# Reshaping a nanobody against a DUF1801 domain-containing protein

Our target is a DUF1801 domain-containing protein: MPATIEEFNRGLDGTIAEVARKLEPLIGRGLPGSEAKVWHGHPVWFRGKDPLVGYKPYPRFVTLMFWQGQQFADPGDLKPASNQMAVIKYASPDEVDEAAVLEWARQAQSLAAE

Our starting binder is this nanobody, numbered sequentially along its chain: QVQLQESGGGLVQSGGSLRLSCAASRNILSLNWMGWYRQAPGNQRELVASINSIGVTVYVDSVKGRFTISRDIAENTVYLQMNSLNPEDTAVYYCKGILFLGLERYDYWGKGTQVTVSS

Every structure and binding outcome here is a computer prediction, not a measurement.

## V56I/I98V

Probably, V56I/I98V leaves the binder holding the target less tightly than our first reference, the starting design. The binder's V56, in CDR2, rests against target A73, while its I98, in CDR3, only grazes target P75. One side chain gains a carbon and the other loses one, yet the variant has no reliable placement. The contacts don't explain why, and the reference stays.

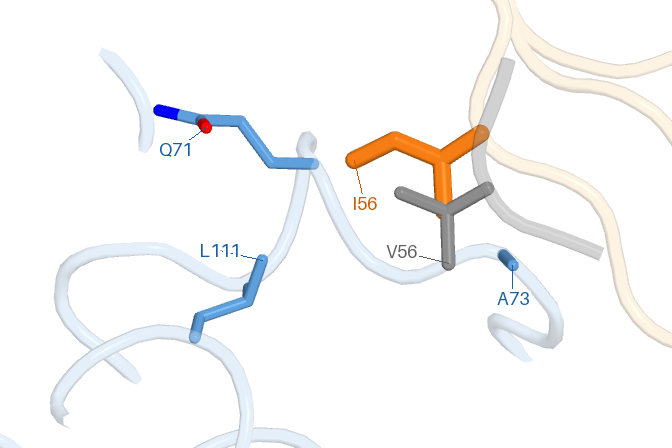
V56I is shown near target Q71, A73 and L111, with the old side chain gray, the new one orange and target residues blue. These views use one predicted model apiece and draw its polar contacts as dashes; a bond that most other predictions lack is treated as absent in the text.

## F100I/R105W

Predicted binding, given F100I/R105W, drops. In the binder's CDR3, F100 lies against target Q70 and P80, and R105 donates hydrogen bonds to the backbone of target G76 and L78. Isoleucine lacks the flat ring, and tryptophan cannot reproduce arginine's fan of donors. Either could explain why the model finds no convincing complex, so we keep the reference.

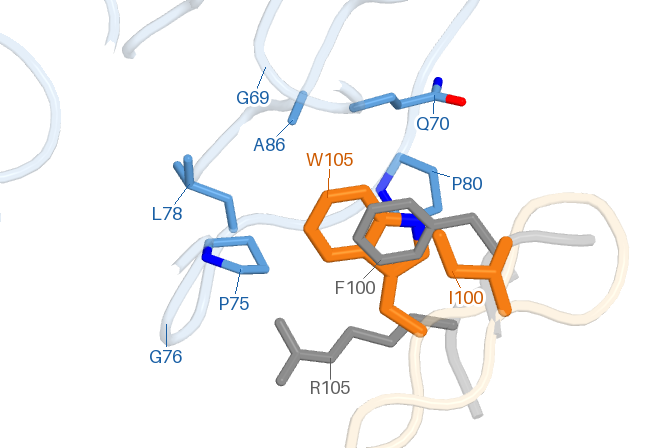
F100I and R105W are shown with target residues including Q70, G76, L78 and P80.

## W33E/S50T

The predicted outcome of W33E/S50T is a loss of binding. The binder's W33, in CDR1, covers target A73 and P75, and both it and S50, in CDR2, hydrogen-bond to the backbone of A73. Glutamate brings charge to a nonpolar patch, and threonine's extra methyl may crowd it. The docking becomes uncertain, and neither swap is kept.

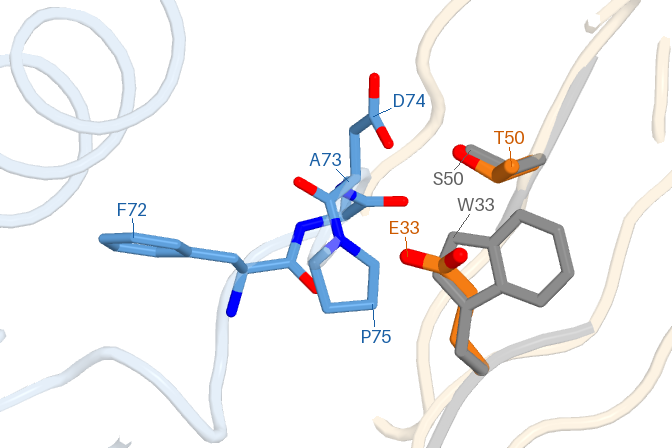
W33E/S50T is laid onto the earlier design's pose, beside target F72, A73, D74 and P75.

## S50A/R105K

S50A/R105K is worth a look, because it impairs predicted binding. Alanine removes the hydroxyl that binder S50 offers to the backbone of target A73. Lysine keeps the charge of binder R105 but is less suited to bridging target G76 and L78. No trustworthy arrangement emerges, perhaps because those backbone bonds need particular donors. The reference holds.

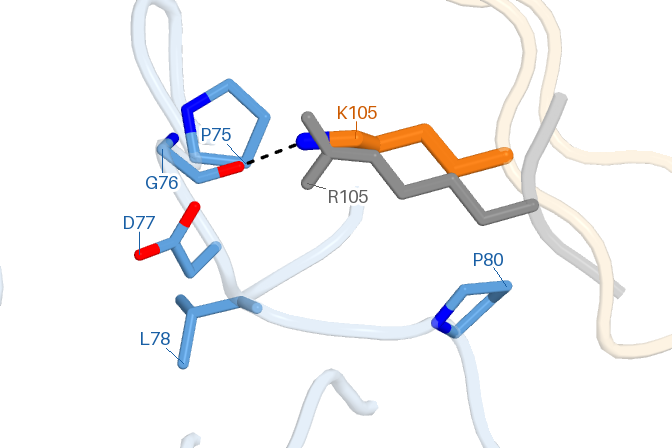
R105K is shown beside the target stretch from P75 to L78, and P80.

## V56R/V58L

The thing to know about V56R/V58L is that it greatly strengthens the modelled interaction. Both CDR2 valines sit against target A73. Now the binder's L58 keeps that contact, while its R56 reaches along target L111 and forms a salt bridge with target E114.

Arginine suits such a spot, with a hydrocarbon stem for the leucine and a positive tip for the glutamate. That is a tempting explanation, although leucine arrives in the same step and may contribute. We carry both swaps forward as the new reference.

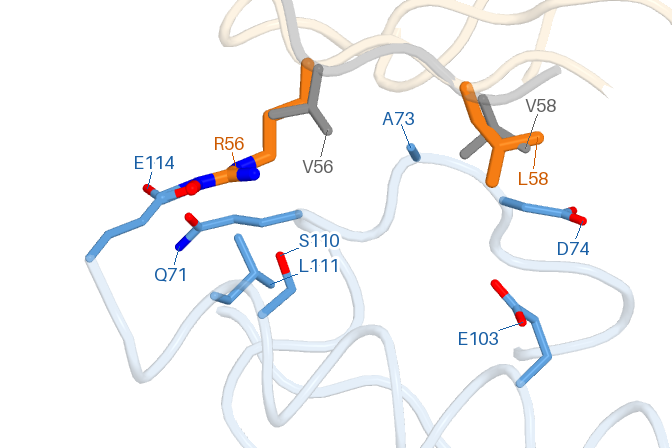
V56R and V58L are shown with target residues including A73, L111 and E114.

## R56L/G102I

Think of R56L/G102I as a large downgrade to predicted binding. Leucine at binder position 56 could still touch target L111, but it cannot pair with target E114. In CDR3, isoleucine adds bulk and stiffness where G102 just brushes target P80. Either change might be what leaves the complex ill defined, and we keep neither.

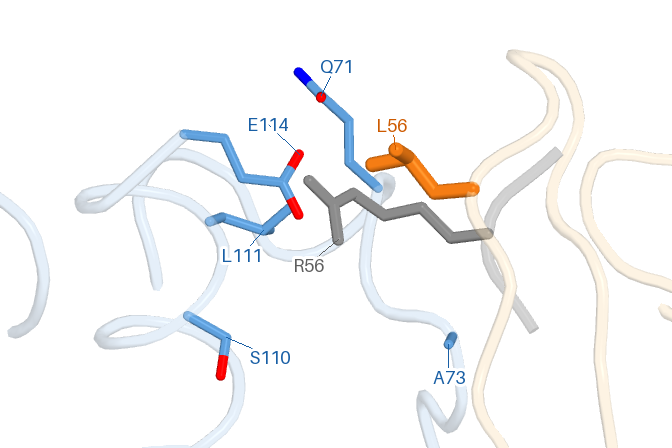
R56L is shown near target residues including S110, L111 and E114.

## L103M/R105E

Probably, L103M/R105E leaves the binder holding the target far less tightly. Binder L103 leans on target A81, a job methionine might manage. But glutamate at binder position 105 cannot donate to the backbone of target G76 and L78, and it puts negative charge near target D77. That makes it the likelier reason the model cannot settle on a placement. The reference stands.

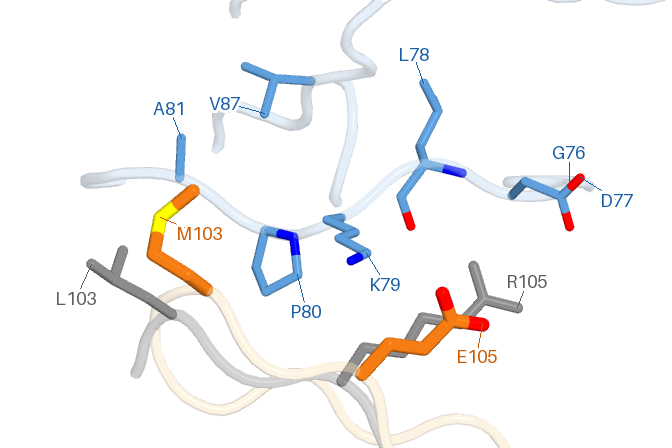
L103M/R105E is laid onto the earlier design's pose, near target residues including G76, D77, L78 and A81.

## W33A/N52T

Predicted binding, given W33A/N52T, rises. Notice what the binder gives up: W33's bond to the backbone of target A73 and its contact with P75, N52's bond to the backbone of target Q71, and I54's contact with Q71.

In exchange, the binder's A33, T52 and S50 all close around target A73. Its framework joins in too, with Y37 hydrogen-bonding to target D74 and L47 resting against it. Removing the bulky tryptophan may let the target loop settle deeper, though we cannot separate the two swaps. Both go into the new reference.

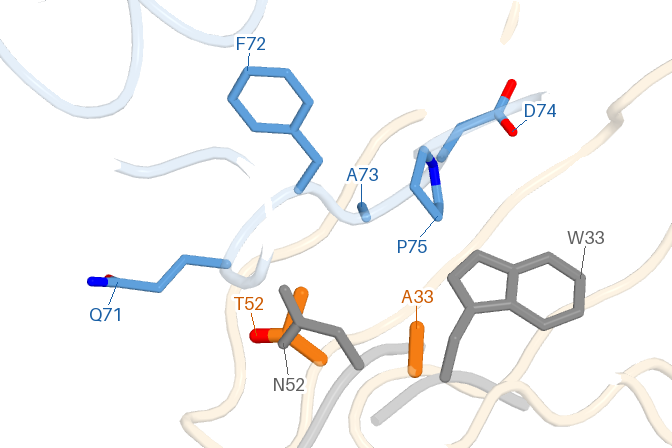
W33A and N52T are shown beside the target stretch from Q71 to P75.

## I54W/L58D

The predicted outcome of I54W/L58D is a severe loss of binding. In CDR2, I54 hardly reaches target Q71, while L58 now nestles against target A73 and Q107. Aspartate replaces that greasy surface with a charge that is costly to bury, and tryptophan may not fit at the edge. We get no credible complex and keep the reference.

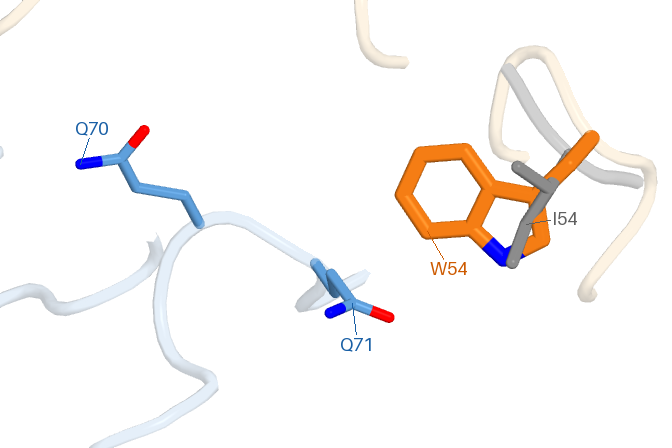
I54W is laid onto the earlier design's pose, near target Q70 and Q71.

## F100Y/L103N

F100Y/L103N is worth a look, because it sharply impairs predicted binding. Binder Y100 still meets target Q70 and P80, but loses the contact F100 has with P75. Polar N103 gives up the binder's hold on target A81 and only skims P80.

The whole binder shifts. Its Y37 and L47 leave target D74, and its S50 loses the bond to A73. New contacts, including Y37 with the backbone of target A73, apparently don't compensate. This part of CDR3 seems to prefer nonpolar side chains, and the reference stays.

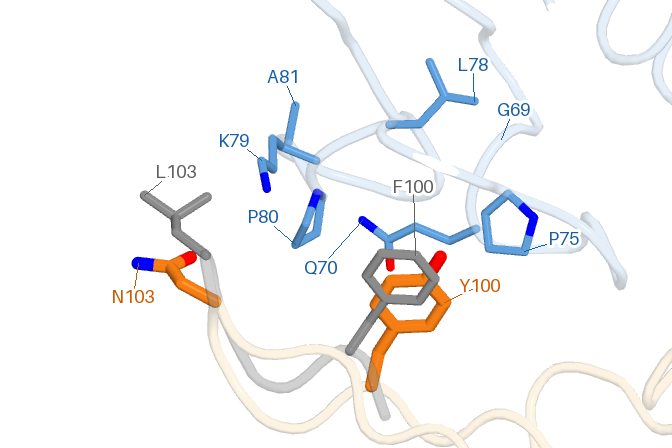
F100Y and L103N are shown with target residues including Q70, P75, P80 and A81.

## I54L/R105E

The thing to know about I54L/R105E is that it greatly weakens the modelled interaction. I54L is a mild swap at the binder's fringe, near target Q71. R105E again removes the donors for target G76 and L78, along with a side chain that now lies on target P80. With a different companion swap, the docking is again unreliable, which adds to our suspicion of glutamate. Neither is kept.

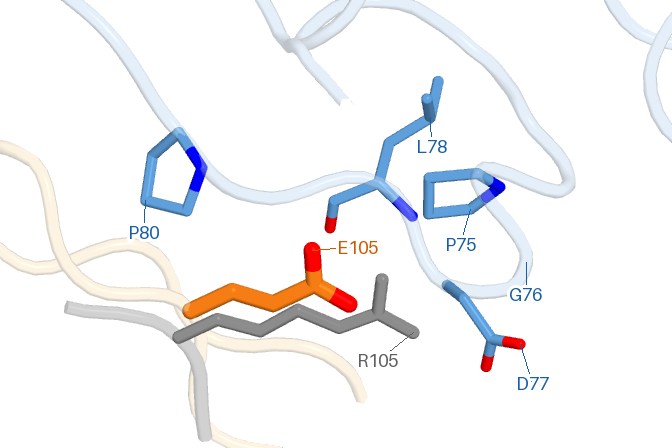
R105E is laid onto the earlier design's pose, near target P75, G76, D77, L78 and P80.

## T52N/L58Y

Think of T52N/L58Y as a major downgrade to predicted binding. Binder Y58 gains a hydrogen bond to target E103 and stays against Q107, but both swapped positions let go of target A73. The restored N52 only brushes target Q71 and L111. Binder R56 also loses its contact with target L111, and R105 with target P80. The added bond seems a poor trade for a snug fit, so the reference remains.

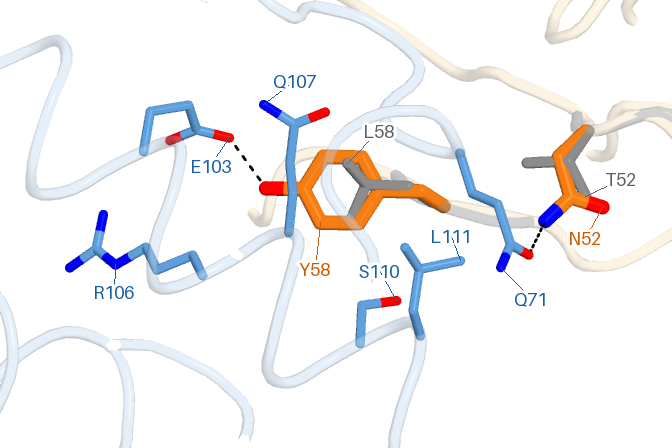
T52N and L58Y are shown with the old binder laid onto the new pose, near target residues including Q71, E103, Q107 and L111.

## S50F/E104Y

Probably, S50F/E104Y leaves the binder gripping the target much less tightly. Binder S50 both touches target A73 and bonds to its backbone, whereas E104, in CDR3, makes only glancing contact with target P80. Phenylalanine removes the hydroxyl and probably overfills the space, though the tyrosine may also matter. The model offers no dependable fit, and we keep the reference.

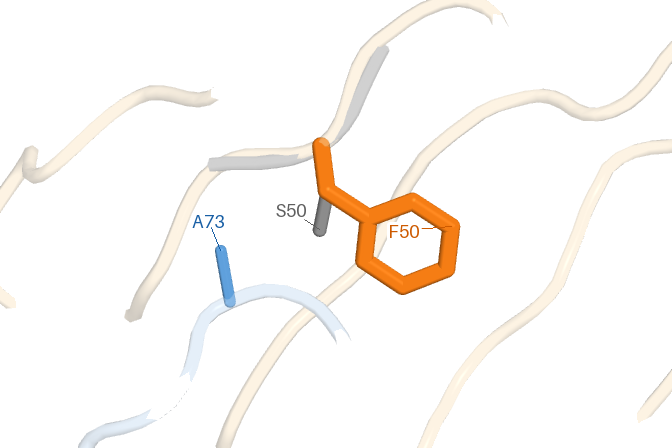
S50F is shown beside target A73.

## S53N/L101A

Predicted binding, given S53N/L101A, rises. Neither binder position, 53 in CDR2 or 101 in CDR3, touches the target consistently before or after. Binder R56 even loses a hydrogen bond to target S110. The contacts don't explain this gain, although a change in the loops' preferred shapes is possible. Both swaps enter the new reference.

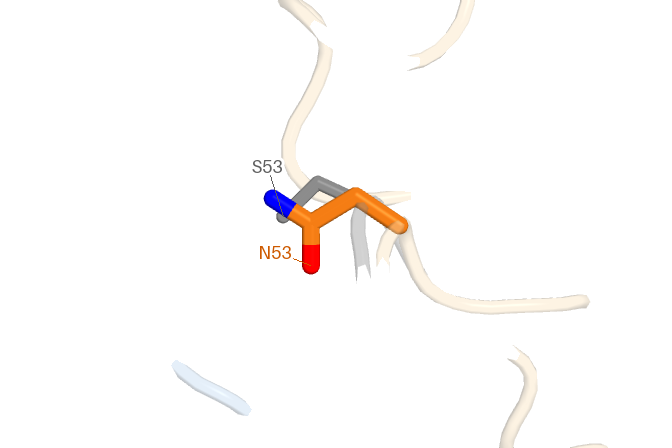
S53N is shown with no target residue close enough to be drawn.

## A33L/S50Y

The predicted outcome of A33L/S50Y is a steep loss of binding. The binder's small A33 and S50 both sit against target A73. Enlarging them together plausibly blocks that space and disrupts the serine's backbone bond, and the placement becomes doubtful. The starting design does accommodate tryptophan at 33, so bulk there cannot be forbidden outright. The reference holds.

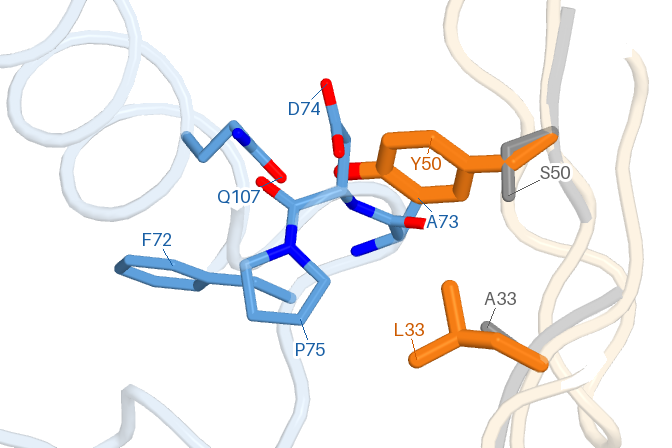
A33L/S50Y is laid onto the earlier design's pose, near target F72, A73, D74, P75 and Q107.

## R56L/I98P

R56L/I98P is worth a look, because it badly impairs predicted binding. Leucine again removes the salt bridge from binder R56 to target E114. Binder I98 now sits firmly against target P75, and proline could both lose that contact and distort the base of CDR3. No secure docking is found. We cannot divide the blame, and neither swap is kept.

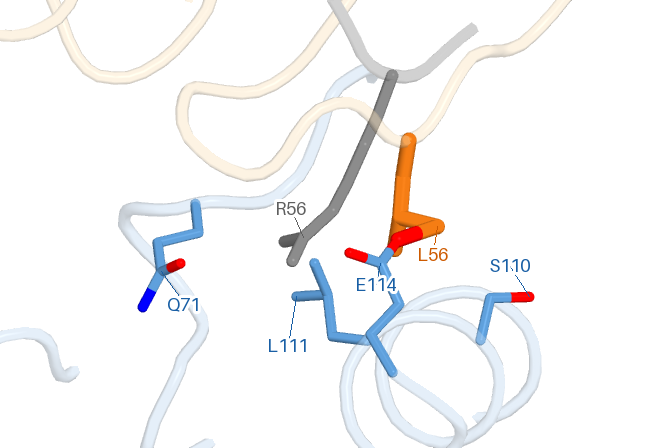
R56L is shown near target Q71, S110, L111 and E114.

## The overall best design

Our best design carries W33A/N52T/S53N/V56R/V58L/L101A. It has a confidently modelled interface and is predicted to bind far better than the start.

Here is its sequence: QVQLQESGGGLVQSGGSLRLSCAASRNILSLNAMGWYRQAPGNQRELVASITNIGRTLYVDSVKGRFTISRDIAENTVYLQMNSLNPEDTAVYYCKGILFAGLERYDYWGKGTQVTVSS

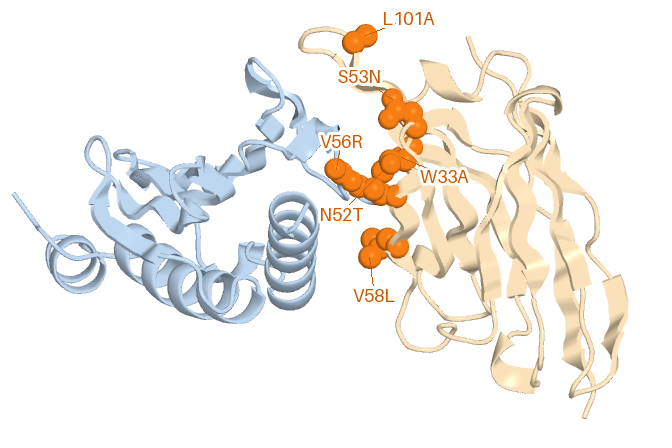
The whole final complex is shown with the target pale blue, the binder pale orange and the side chains that differ from the start as orange spheres.

## What this target wants

The predictions favor a close fit around the target loop that carries A73, D74 and P75. Surround A73 with the binder's compact A33, S50 and T52 and its nonpolar L58, keeping the serine's hydroxyl for the backbone. Framework Y37 and L47 then meet target D74.

On one flank, they favor arginine at binder position 56, lying along target L111 and pairing with E114. On the other, they favor arginine at 105, donating to the backbone of target G76 and L78. The binder's nonpolar I98, F100 and L103 cover target P75, P80 and A81, while its N32 bonds to the backbone of target Q70.

On the binder, the predictions argue against aromatic bulk at 50, aspartate or tyrosine at 58, more polar side chains at 100 and 103, and giving up either arginine, especially for a negative charge at 105. Every swap here comes in a pair, so these single-position preferences remain inferences.